Nanobody substitutions against an alphaproteobacterial MPN domain-containing protein

The site on this MPN domain-containing protein from Alphaproteobacteria posed a mixed chemical problem. Nonpolar side chains lay among aspartates, an arginine and exposed backbone groups, so a binder had to cover greasy surface without stranding polar atoms. None of these nanobodies was made or assayed; all structures and binding effects are computed predictions.

Target sequence: MHRPILSSWTALLDYCRSVMQFEKHEQFRVLFLDRKNRLIADEVLGKGTIDRAPVYPREIIKRTLDLGAAAIILTHNHPSGDPTPSRSDIEMTQKIIQAAKAINISVHDHLIIGRNDIVSFKSLGLM

Starting nanobody: QVQLVESGGGLVQAGGSLRLSCAASGRTFSIFIMAWFRQAPGKEREFVAAVLRNGVAFYADSVKGRFTISRDNAKNTVFLQMNSLKPEDTAVYYCAAAGRNSNRRDPNSMSYWGQGTQVTVSS

A model of the two together, with the target as the first chain:
Amino acid sequence: MHRPILSSWTALLDYCRSVMQFEKHEQFRVLFLDRKNRLIADEVLGKGTIDRAPVYPREIIKRTLDLGAAAIILTHNHPSGDPTPSRSDIEMTQKIIQAAKAINISVHDHLIIGRNDIVSFKSLGLM
Amino acid sequence: QVQLVESGGGLVQAGGSLRLSCAASGRTFSIFIMAWFRQAPGKEREFVAAVLRNGVAFYADSVKGRFTISRDNAKNTVFLQMNSLKPEDTAVYYCAAAGRNSNRRDPNSMSYWGQGTQVTVSS
């Protein structure tokens, strides 16, 4: 599958909308990047039913290392359409950042995709 | 297009409590973040607490455990319960609001401000 270049903030957001905006179930998706921020892979690493998708930091780290990625972007959708971060979203993101820091993997952002908008953890000052 | 009106300030002895309120009116559907900032004489406006529309709250380290922020979305009102007040909490407290993708701690990211309410904590 060809993954478009994520060369700008607008392109990144458009990509995330295209793959997640209308998902009926919560998906946790990770974009894996090389040292020059080129997209290596785009993988769904957590799927739910109606409830929150389970996400395990050790699985994210394992995939990051397996792919030889230098950086990641975390994404997920809220099926409600409301991209407001939950406390659980914030806490899990902190755990992933802490684990990635220990092995020199950068976490560039966490994006929550809603029906009509996207919320950035970095823009909110949560990272 | 959004007005914020604070109330509940006043004079209180150290160790006491106050509850601030801030009512929003106008086109309130655009509000994502509601926050409290404070400014003491000769100092810069500083972050105190913020709450997202789903109730997730954030606090400055200096007020954690003593202050609680909450919001009632049906009434478009945010509250700040201030317990165990200290003289260093003396300041004008400002209510602020912002839309999505605004830094909750940065006063320059806020789109709307109230007029402020004085809180004075005596020894």

Numbering is sequential along each chain, without an antibody scheme. The nanobody's CDR2 loop faced target residues 82 to 90, CDR3 faced target residues 117 to 126, and CDR1 lay between them. Every substitution was in the nanobody, and each candidate was compared with the template, the best design up to that point.

Candidate 1 changed arginine 100 to isoleucine and serine 102 to arginine in CDR3. The pair was predicted to be very helpful and entered the template. Ile100 gave up a salt bridge to target Asp117 but still lay against that residue and Val119, while position 102 remained peripheral. A branched hydrocarbon may have suited the valine better, though neither substitution was tried alone.

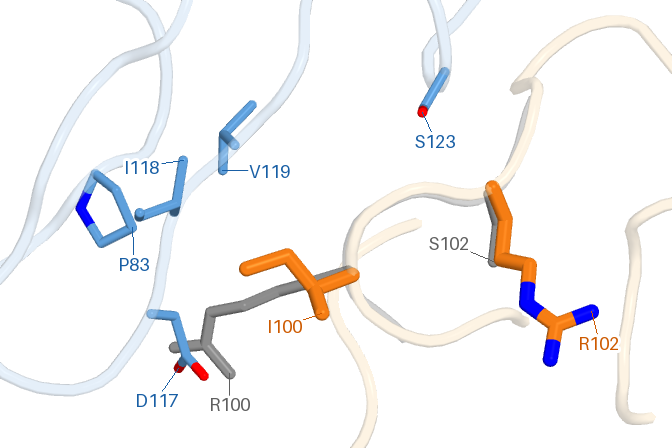
Arginine 100 to isoleucine and serine 102 to arginine near target Asp117, Val119 and Ser123, with old side chains gray, new ones orange and target residues blue. Here and below, any dashes link polar atoms that lie close in one sampled model; a bond that most other predictions lack is treated as absent in the text.

Candidate 2, with arginine 53 to leucine and asparagine 54 to tyrosine in CDR2, was predicted to be very harmful. No reliable binding pose emerged. Arg53 had formed a salt bridge with target Asp82 and a hydrogen bond to Thr84, and Asn54 had bonded to the target's Pro85 backbone. Removing these polar partners probably unseated the loop.

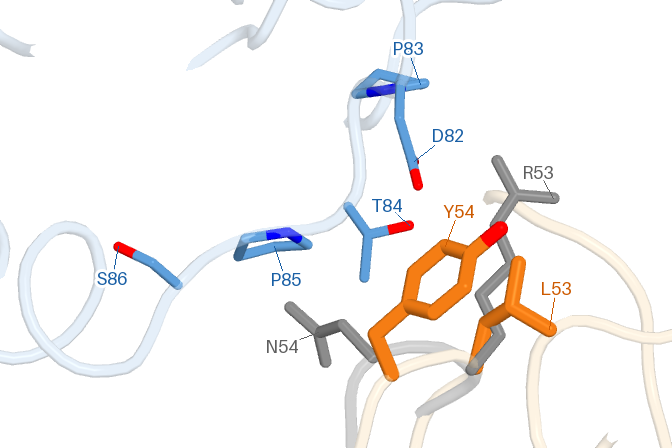
Arginine 53 to leucine and asparagine 54 to tyrosine, laid onto the template's pose beside target Asp82, Thr84 and Pro85.

Candidate 3 changed leucine 52 to phenylalanine in CDR2 and serine 109 to glutamine in CDR3. Predicted to be helpful, it became the template. Phe52 kept leucine's contacts with target Thr84 and Pro85 and also reached Leu124 and Leu126, while Gln109 only grazed target Ser123. The added nonpolar contact may have outweighed losses nearby, including a backbone hydrogen bond between binder Arg104 and target Leu124.

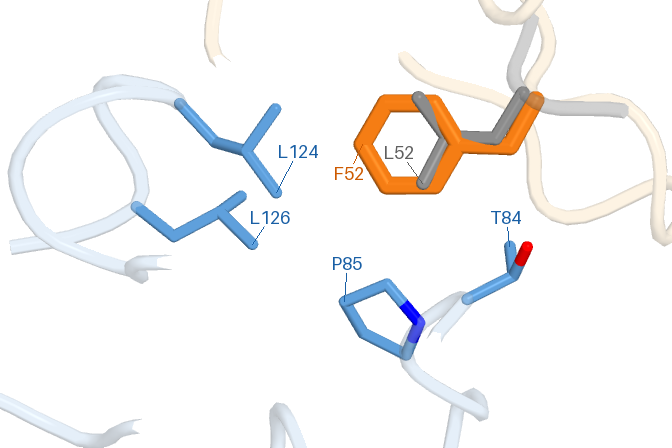
Leucine 52 to phenylalanine among target Thr84, Pro85, Leu124 and Leu126.

Candidate 4 combined phenylalanine 29 to serine, isoleucine 33 to leucine, phenylalanine 52 to leucine and arginine 104 to tyrosine. The set was predicted to be helpful and was carried forward. In CDR3, Tyr104 rested against target Gly125 and restored the backbone pairing with Leu124, replacing arginine's hydrogen bonds to the backbone of both. Leu52 lost target Leu126 but kept Leu124, and the two CDR1 positions made little or no contact. The restored pairing was a plausible benefit, but no single substitution could be credited.

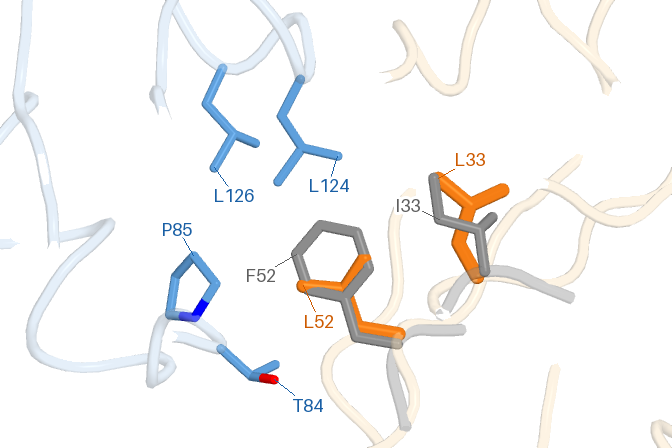
Phenylalanine 52 to leucine and isoleucine 33 to leucine near target Thr84, Pro85, Leu124 and Leu126.

Candidate 5 carried phenylalanine 32 to threonine, leucine 52 to phenylalanine, valine 56 to tryptophan and isoleucine 100 to alanine. The prediction was of large harm, and the complex could not be placed with confidence. Phe32 in CDR1 had spanned target Thr84, Val119 and Leu124, so shrinking it along with Ile100 probably uncovered Val119. Tryptophan may also have crowded target Ser86 and Arg87, where valine had fitted.

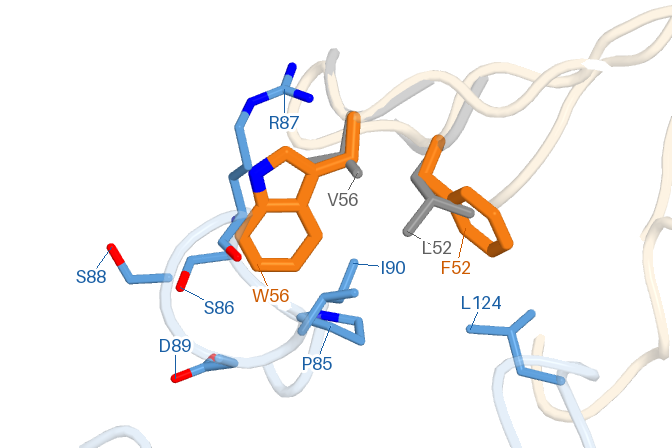
Valine 56 to tryptophan and leucine 52 to phenylalanine, laid onto the template's pose near target Pro85, Ser86, Arg87 and Leu124.

Candidate 6 changed phenylalanine 32 to valine, asparagine 54 to tryptophan, phenylalanine 58 to methionine and arginine 105 to histidine. This was predicted to be severely harmful, again without a dependable pose. Phe58 in CDR2 had covered target Ile90 and Leu126, and Asn54 and Arg105 had bonded to the target backbone at Pro85 and Gly125. With Phe32 also gone, too much was disturbed to single out a cause.

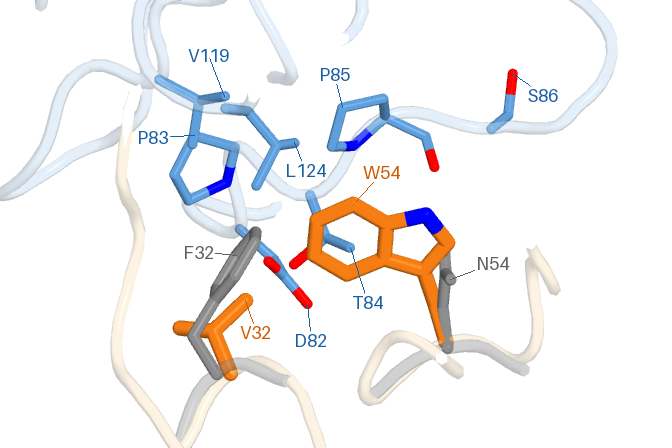
Asparagine 54 to tryptophan and phenylalanine 32 to valine, laid onto the template's pose near target Thr84, Pro85, Val119 and Leu124.

Candidate 7 paired phenylalanine 58 to methionine with asparagine 101 to lysine, and was predicted to be very harmful. Met58 traded target Ile90 for Leu124. In CDR3, Asn101 had hydrogen-bonded to the backbone of target Ile118 and Ser120, whereas lysine found no lasting contact. Binder residues 103 and 104 also lost their backbone pairing, which suggested that CDR3 had slipped.

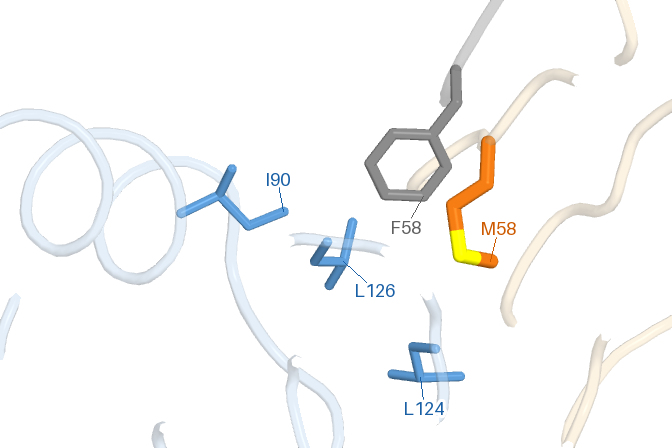
Phenylalanine 58 to methionine beside target Ile90, Leu124 and Leu126.

Candidate 8 introduced arginine 53 to glutamate and valine 56 to phenylalanine. Predicted binding suffered greatly. Glu53 put a negative charge beside target Asp82, turning a salt bridge into a likely repulsion, and the hydrogen bond to Thr84 disappeared. Phe56 gained target Ile90 but lost Ser86.

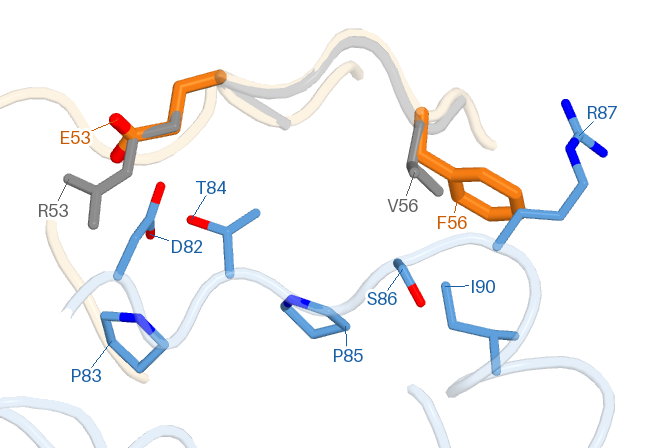
Arginine 53 to glutamate and valine 56 to phenylalanine near target Asp82, Thr84, Arg87 and Ile90.

Candidate 9 made phenylalanine 32 to leucine, asparagine 54 to glycine, arginine 102 to alanine and asparagine 103 to glycine. These smaller residues were predicted to be harmful. Leu32 reached target Thr84 but no longer Val119 or Leu124, and Gly54 lost the bond to the Pro85 backbone. Gly103 kept its backbone pairing with target Ser123 but left Leu124, while Ala102 stayed marginal. The thinner interface probably explained the decline.

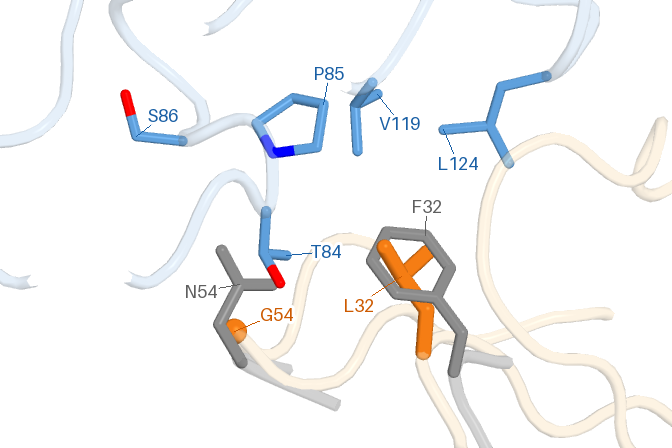
Phenylalanine 32 to leucine and asparagine 54 to glycine near target Thr84, Pro85, Val119 and Leu124.

Candidate 10 changed phenylalanine 58 to tryptophan and asparagine 103 to tryptophan. Together they were predicted to be highly harmful. Trp58 bonded to the backbone of target Leu124 but left Ile90, and Trp103 lay against target Lys122 and Ser123 without the former backbone pairing. Binder Arg53 and Tyr104 lost hydrogen bonds too, as though the larger rings had displaced the nanobody.

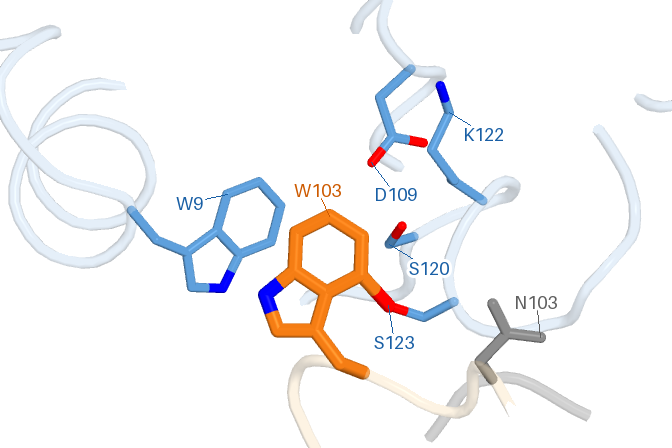
Asparagine 103 to tryptophan near target Ser120, Lys122 and Ser123, with the old binder laid onto the new pose.

Candidate 11, asparagine 101 to histidine with arginine 102 to lysine, was predicted to be harmful. His101 merely brushed the target and lacked the amide's bonds to the Ile118 and Ser120 backbone. Lys102 was as peripheral as arginine, making position 101 the likelier cause.

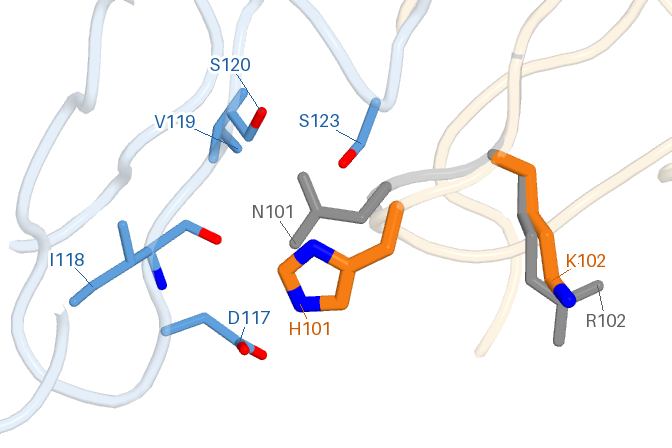
Asparagine 101 to histidine and arginine 102 to lysine near target Ile118, Ser120 and Ser123.

Candidate 12 changed phenylalanine 32 to leucine and leucine 33 to aspartate. The predicted effect was very harmful, and the pose was unresolved. Leu32 had already covered less of the target in candidate 9, and a carboxylate near the nonpolar target Leu124 may have compounded that loss.

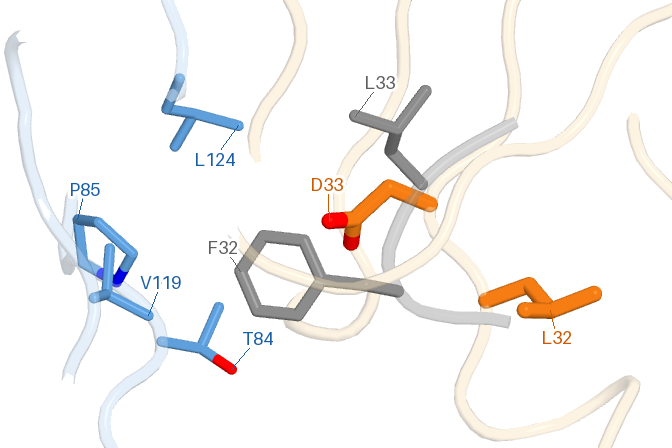
Phenylalanine 32 to leucine and leucine 33 to aspartate, laid onto the template's pose near target Thr84, Val119 and Leu124.

Candidate 13 combined glycine 55 to aspartate with phenylalanine 58 to tyrosine, which was predicted to be strongly harmful. The contacts did not explain this: Tyr58 still met target Ile90 and Leu126, and position 55 stayed clear of the target. A buried hydroxyl or strain in CDR2 from replacing glycine was possible.

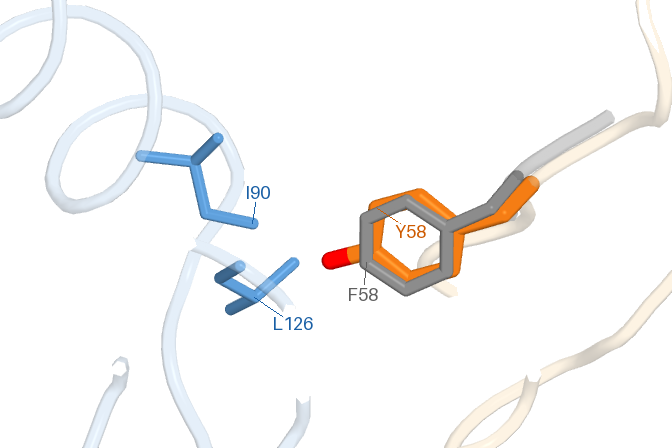
Phenylalanine 58 to tyrosine beside target Ile90 and Leu126.

Candidate 14 changed leucine 33 to phenylalanine and tyrosine 104 to asparagine. The prediction marked it as harmful. Phe33 sat more firmly against target Leu124, and Asn104 kept the backbone pairing and added a hydrogen bond to that residue's backbone. Only the contact with target Gly125 was lost, so the contacts gave at best a partial explanation.

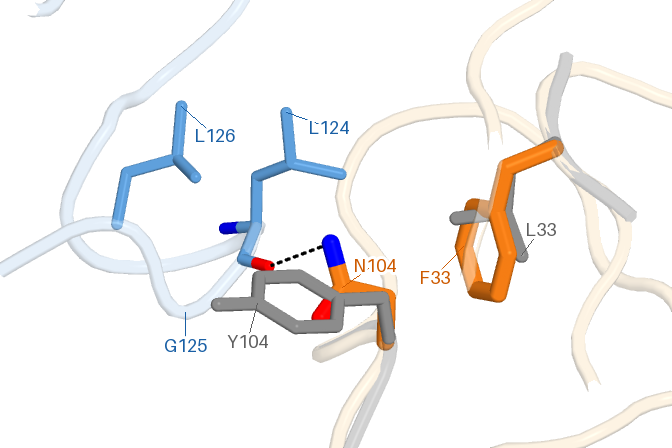
Tyrosine 104 to asparagine and leucine 33 to phenylalanine near target Leu124, Gly125 and Leu126.

Candidate 15 carried asparagine 101 to isoleucine and arginine 102 to glutamine, and was predicted to be very harmful. Isoleucine's side chain could not bond to the backbone of target Ile118 or Ser120, probably the main cost. Gln102 remained at the margin, and binder Leu52 lost touch with target Leu124.

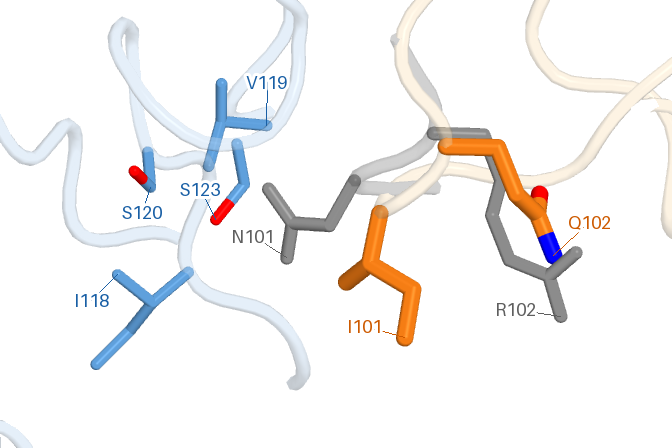
Asparagine 101 to isoleucine and arginine 102 to glutamine near target Ile118, Ser120 and Ser123.

Candidate 4 was the best design overall, with a confidently modelled interface and much better predicted binding than the start. It retained Ser29, Leu33, Ile100, Arg102, Tyr104 and Gln109, with position 52 back at leucine.

Final nanobody: QVQLVESGGGLVQAGGSLRLSCAASGRTSSIFLMAWFRQAPGKEREFVAAVLRNGVAFYADSVKGRFTISRDNAKNTVFLQMNSLKPEDTAVYYCAAAGINRNYRDPNQMSYWGQGTQVTVSS

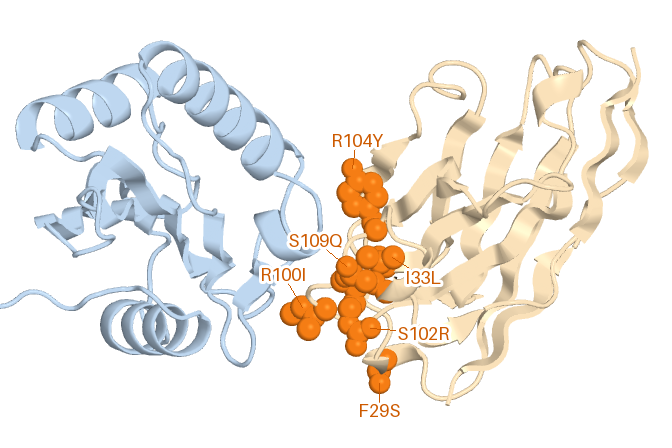
The final complex, with the target pale blue, the binder pale orange and side chains that differ from the start as orange spheres.

The predictions favored nonpolar cover held in place by well-matched polar contacts, although substitutions always came in groups and individual roles remained inferences. The cover came from binder Phe32 over target Thr84, Val119 and Leu124, Phe58 over target Ile90 and Leu126, and Ile100 beside target Val119, with leucine or phenylalanine tolerated at binder position 52. The polar anchors were binder Arg53 opposite target Asp82, and the small amides of Asn54 and Asn101 against the target backbone at Pro85, Ile118 and Ser120. Binder Asn103 and Tyr104 paired backbone to backbone with target Ser123 and Leu124, and Arg105 reached the target's Gly125 backbone. The predictions argued against shrinking binder Phe32, replacing Phe58 or Asn101, placing an acid at 53 or 33, and forcing large rings into 54, 56 or 103.